The starting design is an antibody Fv that, as modelled, sets loops from both chains against the helices and loops of a helix-turn-helix transcriptional regulator from Mycobacteroides.

Target sequence: MTYSEQSVELSEQSTTYLRPVQVEEQYPVKANHLAQLRHQGRGPRYIKRGRLIAYRASDIEQWLNDGLVEPRPPVVPSTSSRRRKASA

Starting design: VH: QVQLVQSGAEVKKPGSSVKVSCKSSGGSISRYIISWVRQAPGQGLDWMGGILPAYDFTAYAQKFQGRVTISADIFSNTAYMELNSLTSEDTAVYFCARRGLGNGINGMDVWGQGTTVTVSS VL: QSALTQPPAVSGTPGQRVTISCSGSDSIIRNYEFNWYQQFPGTAPKLLIYSNNQRPSVVPDRFSGSKSGTSASLAISGLQSEDEAEYYCAAYLALKVPTVFGGGTQLTVL

This is the structural model for those sequences.
């Protein structure tokens, strides 16, 4: 998981945004998934100029954070009534 | 409110390994990047790497690549850093810190108390 | 050797405004978000500034950050004796890009 010199050079030459393949390199999300989300009108904020698609790192991070679902503890009274009776 | 509590000081021999724990209380680690930063005596801060626990997604500084393993257990709300093949140059205080995602505070706003690791024969 | 350069020491008298600089390549200054940390001897660093110029609510407003095309800066107005500490700049771009810390600046208050 080493940050490549090519990725740094691309950041230096472009805007502060990441192209979809760069997002896939830096975050746990696939470029194809991002494309599907864009087609659906969902997903992280992005900029589009002609065929160019770019994402801010903070918008990717916000989307990842918004998508987290914290497990809830079980409702205690109902779990006690479900216990299987001993059979054998 | 939110605290990161690290495991205690360790004295290690060259060639051995150390594993430092970082337990969060008052908040879940799953919404944060947990970073590891070390500071050798009289020296500055040295970023080692980090983890996004909900996705088990890690990043490492090049100088530690291959020697360091960062992990997390969301159920115990604890992150870990293991450093192998220790030398005297690894003598340092090791900190964990959390960093927010996206619109949150995206600096390291909560730090552990630090774990002193001394490598000597 | 850090990619971010800070002066090793800065001094001031109570009530003065002091500035600590953080310089690096044009690419880092242009593209990275800068944070500032305060560290007292024997303690963990404390976040003073994030996202170049944002201040956590617990940090007094006499601490401010800025970024130009040539450097990032931390300014401390109304200098107080308790501001005597080590100060680090740090730069962040994305998760797998290494976070860069400056070498630190010791602030002395006379």
């Amino acid at each position: 998981m080493t940050y490549s010199e090519q990725s740094v050079e691309l950041s230096e030459q472009s805007t502060t945004y990441l192209r979809p393949v760069q997002v896939e390199e830096q975050y746990p999300v696939k470029a194809n998934h991002l494309a599907q989300l864009r087609h659906q009108g969902r997903g992280p904020r992005y900029i589009k100029r002609g065929r160019l698609i770019a994402y801010r790192a903070s918008d990717i991070e916000q989307w990842l954070n918004d998508g987290l679902v914290e497990p809830r503890p079980p409702v205690v009274p109902s779990t006690s009534s479900r216990r299987r009776k001993a059979s054998a | 409110q939110v605290q990161l509590v690290q495991s205690g000081a360790e004295v290690k021999k060259p060639g051995s390994s150390v594993k430092v724990s970082c337990k969060s209380s008052g908040g879940s680690i799953s919404r944060y990047i947990i970073s590891w930063v070390r500071q050798a005596p009289g020296q500055g801060l040295d970023w080692m790497g980090g983890i996004l626990p909900a996705y088990d997604f890690t990043a490492y500084a090049q100088k530690f690549q291959g020697r360091v393993t960062i992990s997390a257990d969301i159920f115990s709300n604890t992150a870990y850093m293991e450093l192998n093949s220790l030398t005297s140059e690894d003598t340092a205080v090791y900190f964990c810190a959390r960093r927010g995602l996206g619109n949150g505070i995206n600096g390291m706003d909560v730090w552990g108390q630090g774990t002193t690791v001394t490598v000597s024969s | 050797q850090s990619a971010l350069t800070q002066p090793p020491a800065v001094s001031g008298t109570p009530g003065q405004r002091v500035t600590i600089s953080c310089s690096g390549s044009d690419s880092i200054i242009r593209n990275y978000e800068f944070n500032w940390y305060q560290q007292f001897p024997g303690t963990a660093p404390k976040l003073l500034i994030y996202s170049n110029n944002q201040r956590p609510s617990v940090v007094p407003d006499r601490f401010s950050g800025s970024k130009s095309g040539t450097s990032a800066s931390l300014a401390i107005s109304g200098l107080q004796s308790e501001d005597e500490a080590e100060y680090y700049c740090a730069a962040y771009l994305a998760l797998k890009v290494p976070t860069v810390f400056g070498g630190g600046t010791q602030l002395t208050v006379l």

All structures and effects described here come from computational prediction, and real binding may differ. Residues marked heavy or light are the antibody's, numbered sequentially along each chain; all others are the target's.

The heavy chain's CDR-H1 reaches Asn65, Leu68 and Glu70, its CDR-H2 covers a largely nonpolar patch around Pro28 and Leu64, and its CDR-H3 meets Glu61 and Gln62. The light chain's CDR-L3 lies along Gln26 and Tyr27. Each variant is compared with the working design, the best so far.

The first variant has threonine in place of light Val97, a CDR-L3 residue that only grazes Gln26. According to the model, this increases binding. The pose shifts, and light Thr97 hydrogen-bonds to Gln26 through both backbone and side chain. Threonine keeps valine's branched shape while adding a hydroxyl, which probably suits the glutamine amide. This becomes the working design.

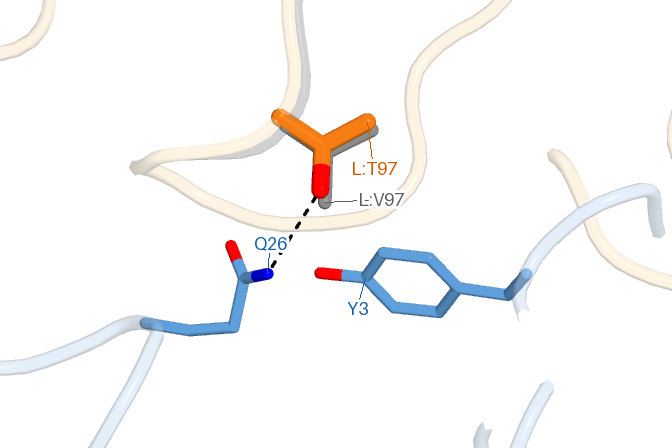
Threonine replacing light Val97 near Tyr3 and Gln26, with the old side chain gray, the new one orange and target residues blue. In every panel, a dashed line is a polar contact in that particular model; a bond that most other predictions lack is treated as absent in the text.

Next comes proline in place of light Lys96, which rests against Gln26 and forms a backbone hydrogen bond with it. Introducing it sharply lowers predicted affinity, and no reliable pose emerges. Proline lacks an amide hydrogen and restricts the backbone, either of which could disrupt this stretch of loop. The lysine stays.

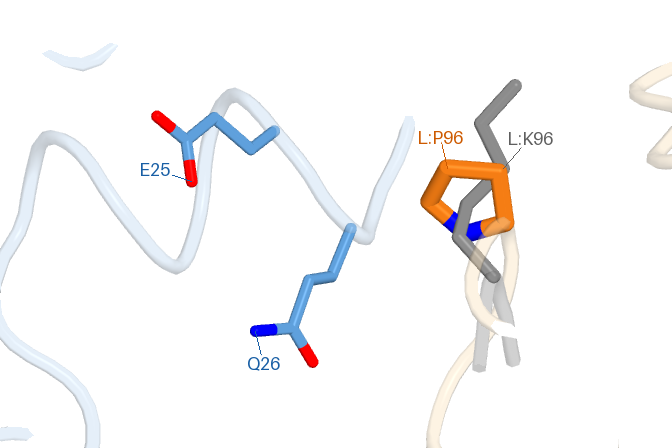
Proline replacing light Lys96, with Glu25 and Gln26.

Alanine in place of heavy Arg31 alters a CDR-H1 residue that hydrogen-bonds to Asn65 and to the backbones of Asn65 and Leu68, leans on Leu68, and forms a salt bridge with Glu70. Predicted binding goes down. Alanine merely brushes Asn65 and Leu68, apparently too short and nonpolar to sustain that network, and is set aside.

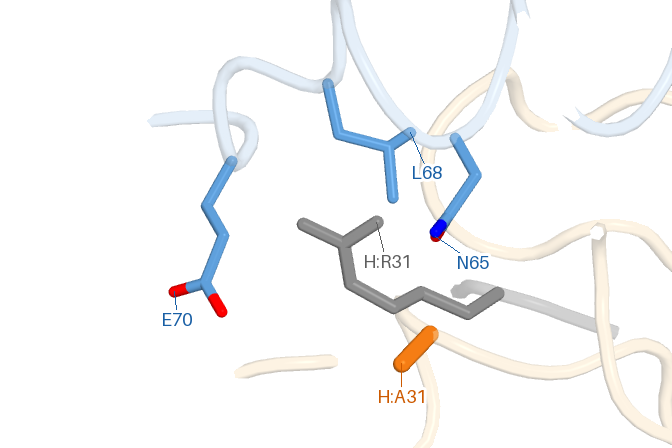
Alanine replacing heavy Arg31, with Asn65, Leu68 and Glu70.

In CDR-H3, isoleucine in place of heavy Asn103 changes a residue that now lies against Gln62 and hydrogen-bonds to Asn65. The computed effect is roughly neutral. Isoleucine keeps the Gln62 contact and adds a backbone hydrogen bond there, perhaps offsetting the lost bond to Asn65. The working design is unchanged.

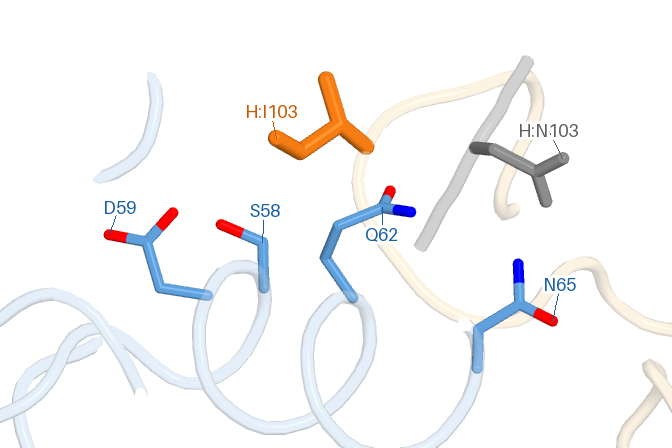
Isoleucine replacing heavy Asn103, with Ser58, Asp59, Gln62 and Asn65.

In the same loop, tyrosine is tried in place of heavy Arg99, the salt-bridge partner of Glu61. The model predicts a large decrease in binding and cannot place the antibody with confidence. Loss of the positive charge facing the carboxylate is a likely cause, and the rigid ring may also fit poorly. Arginine is retained.

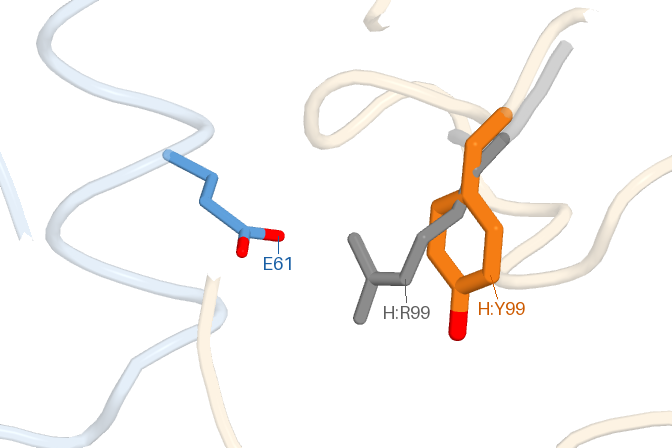
Tyrosine replacing heavy Arg99, with Glu61.

The following variant has asparagine in place of heavy Tyr55, the CDR-H2 residue that contacts Pro28, Leu64 and Leu68 and hydrogen-bonds to the Leu64 backbone. This lowers expected affinity. In a shifted pose, asparagine keeps both interactions with Leu64 but reaches neither Pro28 nor Leu68, suggesting that the ring's broad nonpolar surface matters beyond the hydrogen bond. Tyrosine remains.

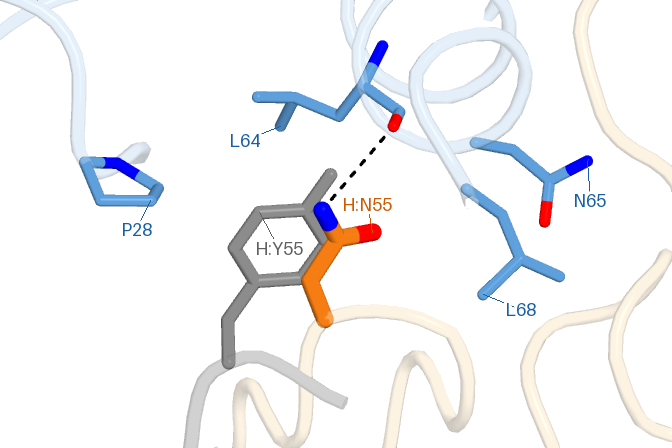
Asparagine replacing heavy Tyr55, with Pro28, Leu64, Asn65 and Leu68.

Leucine in place of light Asp26 changes a CDR-L1 position with no persistent target contact. Predicted binding stays about where it was. Leucine finds no lasting partner either, which probably explains the indifference, and it is not adopted.

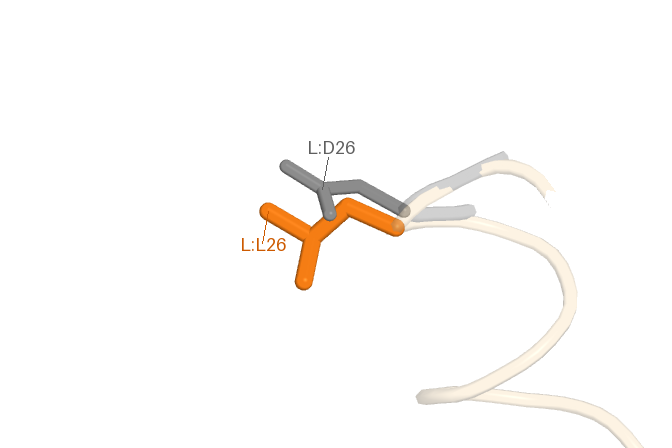
Leucine replacing light Asp26, with no target residue close enough to draw.

Back in CDR-L3, aspartate in place of light Leu95 alters a side chain that sits against Tyr27. The computed effect is strongly unfavorable, leaving no dependable pose. A carboxylate is costly to strip of water and presumably makes a poor substitute for a hydrocarbon beside an aromatic ring. The mutation is dropped.

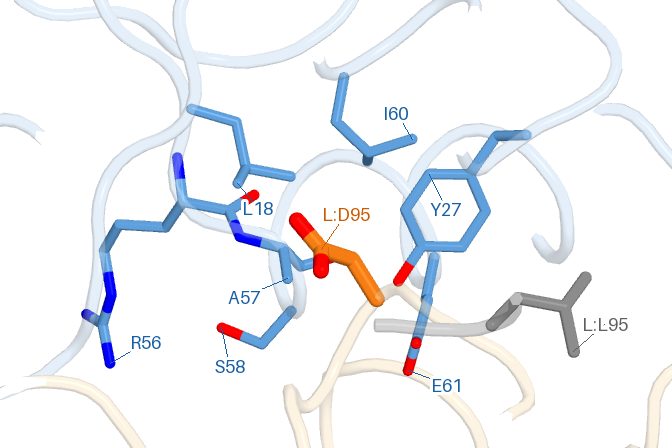
Aspartate replacing light Leu95, overlaid on the earlier pose, with nearby residues including Leu18, Tyr27 and Glu61.

Glutamine in place of light Asn31 lengthens a CDR-L1 residue that touches Thr16 and forms a backbone hydrogen bond with it. According to the model, binding is essentially unaffected. The side-chain contact goes but the backbone bond survives, so the side chain may contribute little. Asparagine is kept.

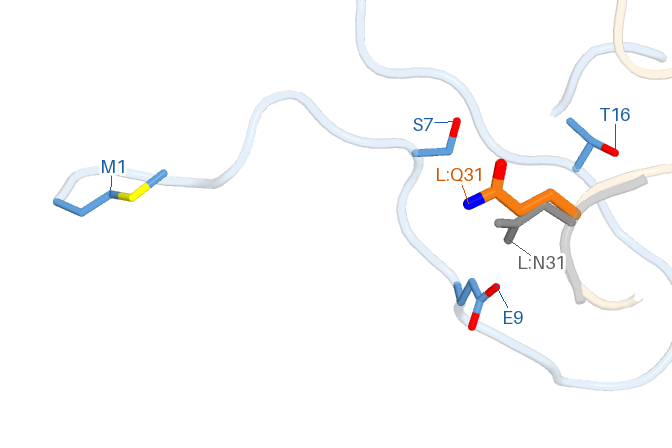
Glutamine replacing light Asn31, with Met1, Ser7, Glu9 and Thr16.

Histidine in place of heavy Arg99 revisits the salt bridge to Glu61. Introducing it lowers predicted affinity. Histidine makes no stable target contact, and the backbone hydrogen bond from heavy Gly102 to Glu61 also disappears. Shorter than arginine and mostly neutral, it seems, like tyrosine, unable to supply the charge that Glu61 favors. Arginine stays.

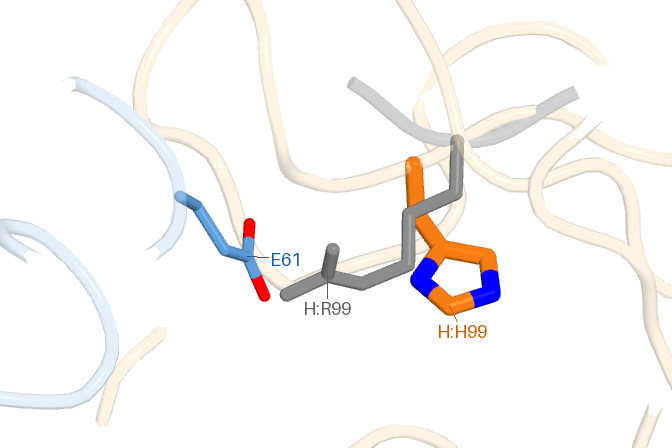
Histidine replacing heavy Arg99, with Glu61.

Aspartate in place of heavy Arg31 reverses the charge of the residue engaging Asn65, Leu68 and Glu70. Modelled binding goes down. The pose shifts, and aspartate only skims Asn65 and Leu68. Repulsion from Glu70 is possible, but alanine also fared worse, so losing arginine's contacts may be explanation enough. The variant is discarded.

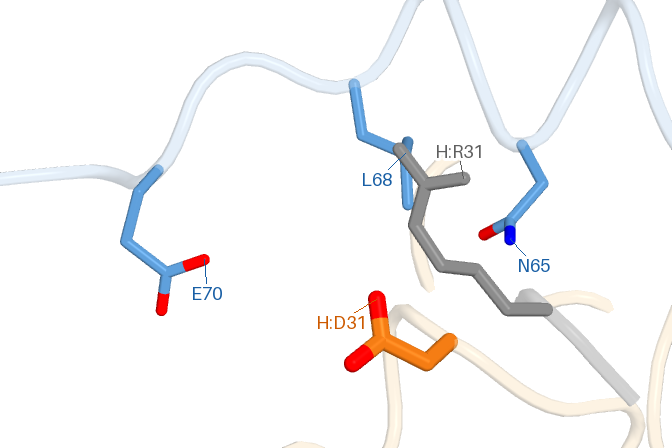
Aspartate replacing heavy Arg31, with Asn65, Leu68 and Glu70.

Phenylalanine in place of light Leu93 enlarges a CDR-L3 residue resting on Thr16. The computed effect is favorable. The ring reaches Leu18, plausibly a better nonpolar partner. Elsewhere, heavy Asn103 gains hydrogen bonds to Ser58 and Gln62 while two contacts lapse, so the benefit may not be purely local. The mutation joins light Thr97 in the working design.

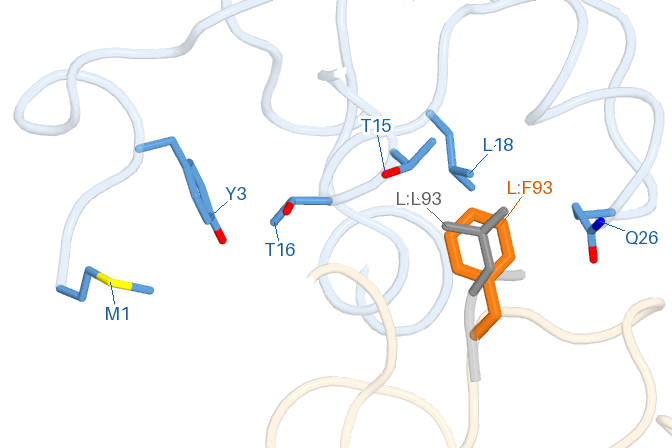
Phenylalanine replacing light Leu93, with nearby residues including Thr16, Leu18 and Gln26.

Next door, arginine in place of light Tyr92 changes a hydrogen-bond partner of Glu61. The model finds binding about the same. Arginine makes only glancing contact with Thr16 and Glu61 and forms no salt bridge, so a nearby positive charge appears insufficient by itself, and the tyrosine's bond may be dispensable. The mutation is not carried forward.

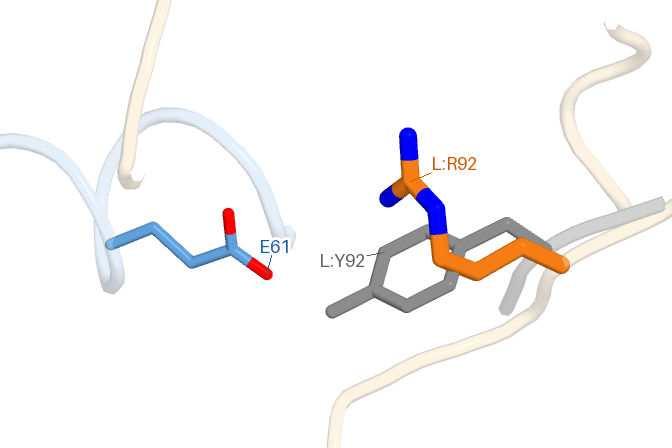
Arginine replacing light Tyr92, with Glu61.

Leucine in place of light Ala94 adds bulk where a methyl group meets Gln26 and Tyr27. This lowers expected affinity. Leucine keeps both contacts and adds Leu18, but the pose shifts and light Phe93 loses its own contact with Leu18. The larger side chain may be crowding out its neighbor, and alanine remains.

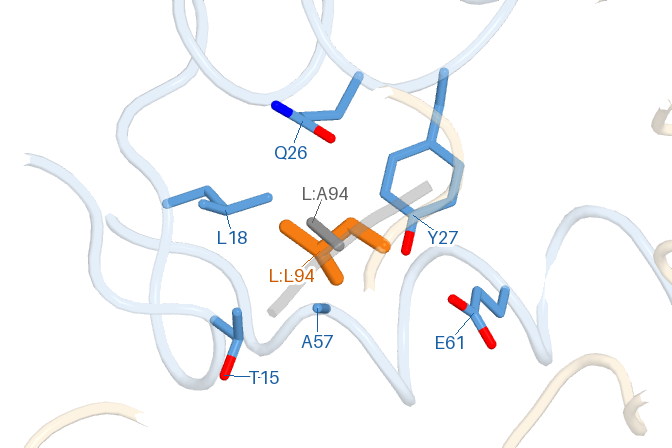
Leucine replacing light Ala94, with nearby residues including Leu18, Gln26 and Tyr27.

Phenylalanine in place of light Leu95 returns to the position against Tyr27. Predicted binding goes up. The ring keeps that contact, the pose adjusts, and heavy Leu52 regains a contact with Pro28 that had lapsed with light Phe93. Taken with the aspartate result, this suggests that Tyr27 prefers a broad nonpolar partner. The mutation enters the working design.

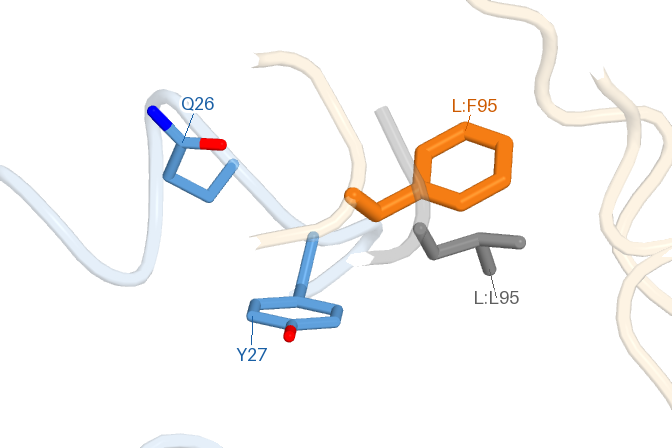
Phenylalanine replacing light Leu95, with Gln26 and Tyr27.

Leucine in place of heavy Arg31 puts a hydrophobic group at the position bonded to Asn65, Leu68 and Glu70. The computed effect is unfavorable. The pose shifts, and leucine has only faint contact with all three. As with alanine and aspartate, the likely deficit is arginine's long reach and charged, hydrogen-bonding tip. Arginine is retained.

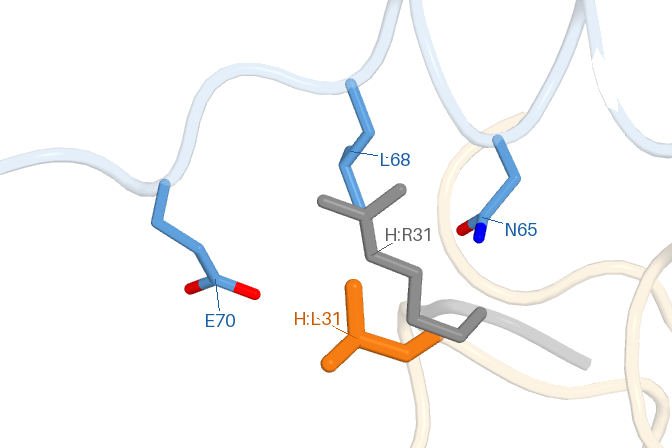
Leucine replacing heavy Arg31, with Asn65, Leu68 and Glu70.

The best design overall carries three CDR-L3 mutations: phenylalanine in place of light Leu93 and of light Leu95, and threonine in place of light Val97. Its interface is modelled with confidence, and it is predicted to bind far better than the starting design.

Final design: VH: QVQLVQSGAEVKKPGSSVKVSCKSSGGSISRYIISWVRQAPGQGLDWMGGILPAYDFTAYAQKFQGRVTISADIFSNTAYMELNSLTSEDTAVYFCARRGLGNGINGMDVWGQGTTVTVSS VL: QSALTQPPAVSGTPGQRVTISCSGSDSIIRNYEFNWYQQFPGTAPKLLIYSNNQRPSVVPDRFSGSKSGTSASLAISGLQSEDEAEYYCAAYFAFKTPTVFGGGTQLTVL

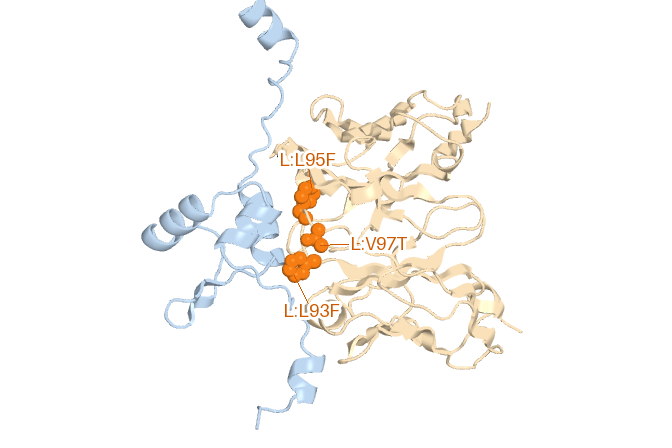
The final complex, with the target pale blue, the binder pale orange and side chains that differ from the start as orange spheres.

Against this target, the predictions favor two arginines, heavy Arg31 for Asn65, Leu68 and Glu70, and heavy Arg99 for Glu61, with heavy Tyr55 spanning Pro28, Leu64 and Leu68. In CDR-L3 they favor aromatic rings at light 93 and 95, facing Leu18 and Tyr27, a small residue between them at light 94, and a small hydrogen-bonding side chain at light 97 for Gln26. Light 26, 31 and 92 and heavy 103 each tolerate the one substitution tried. The predictions argue against replacing either arginine, shrinking heavy Tyr55 or enlarging light Ala94, and strongly against aspartate at light 95 or proline at light 96.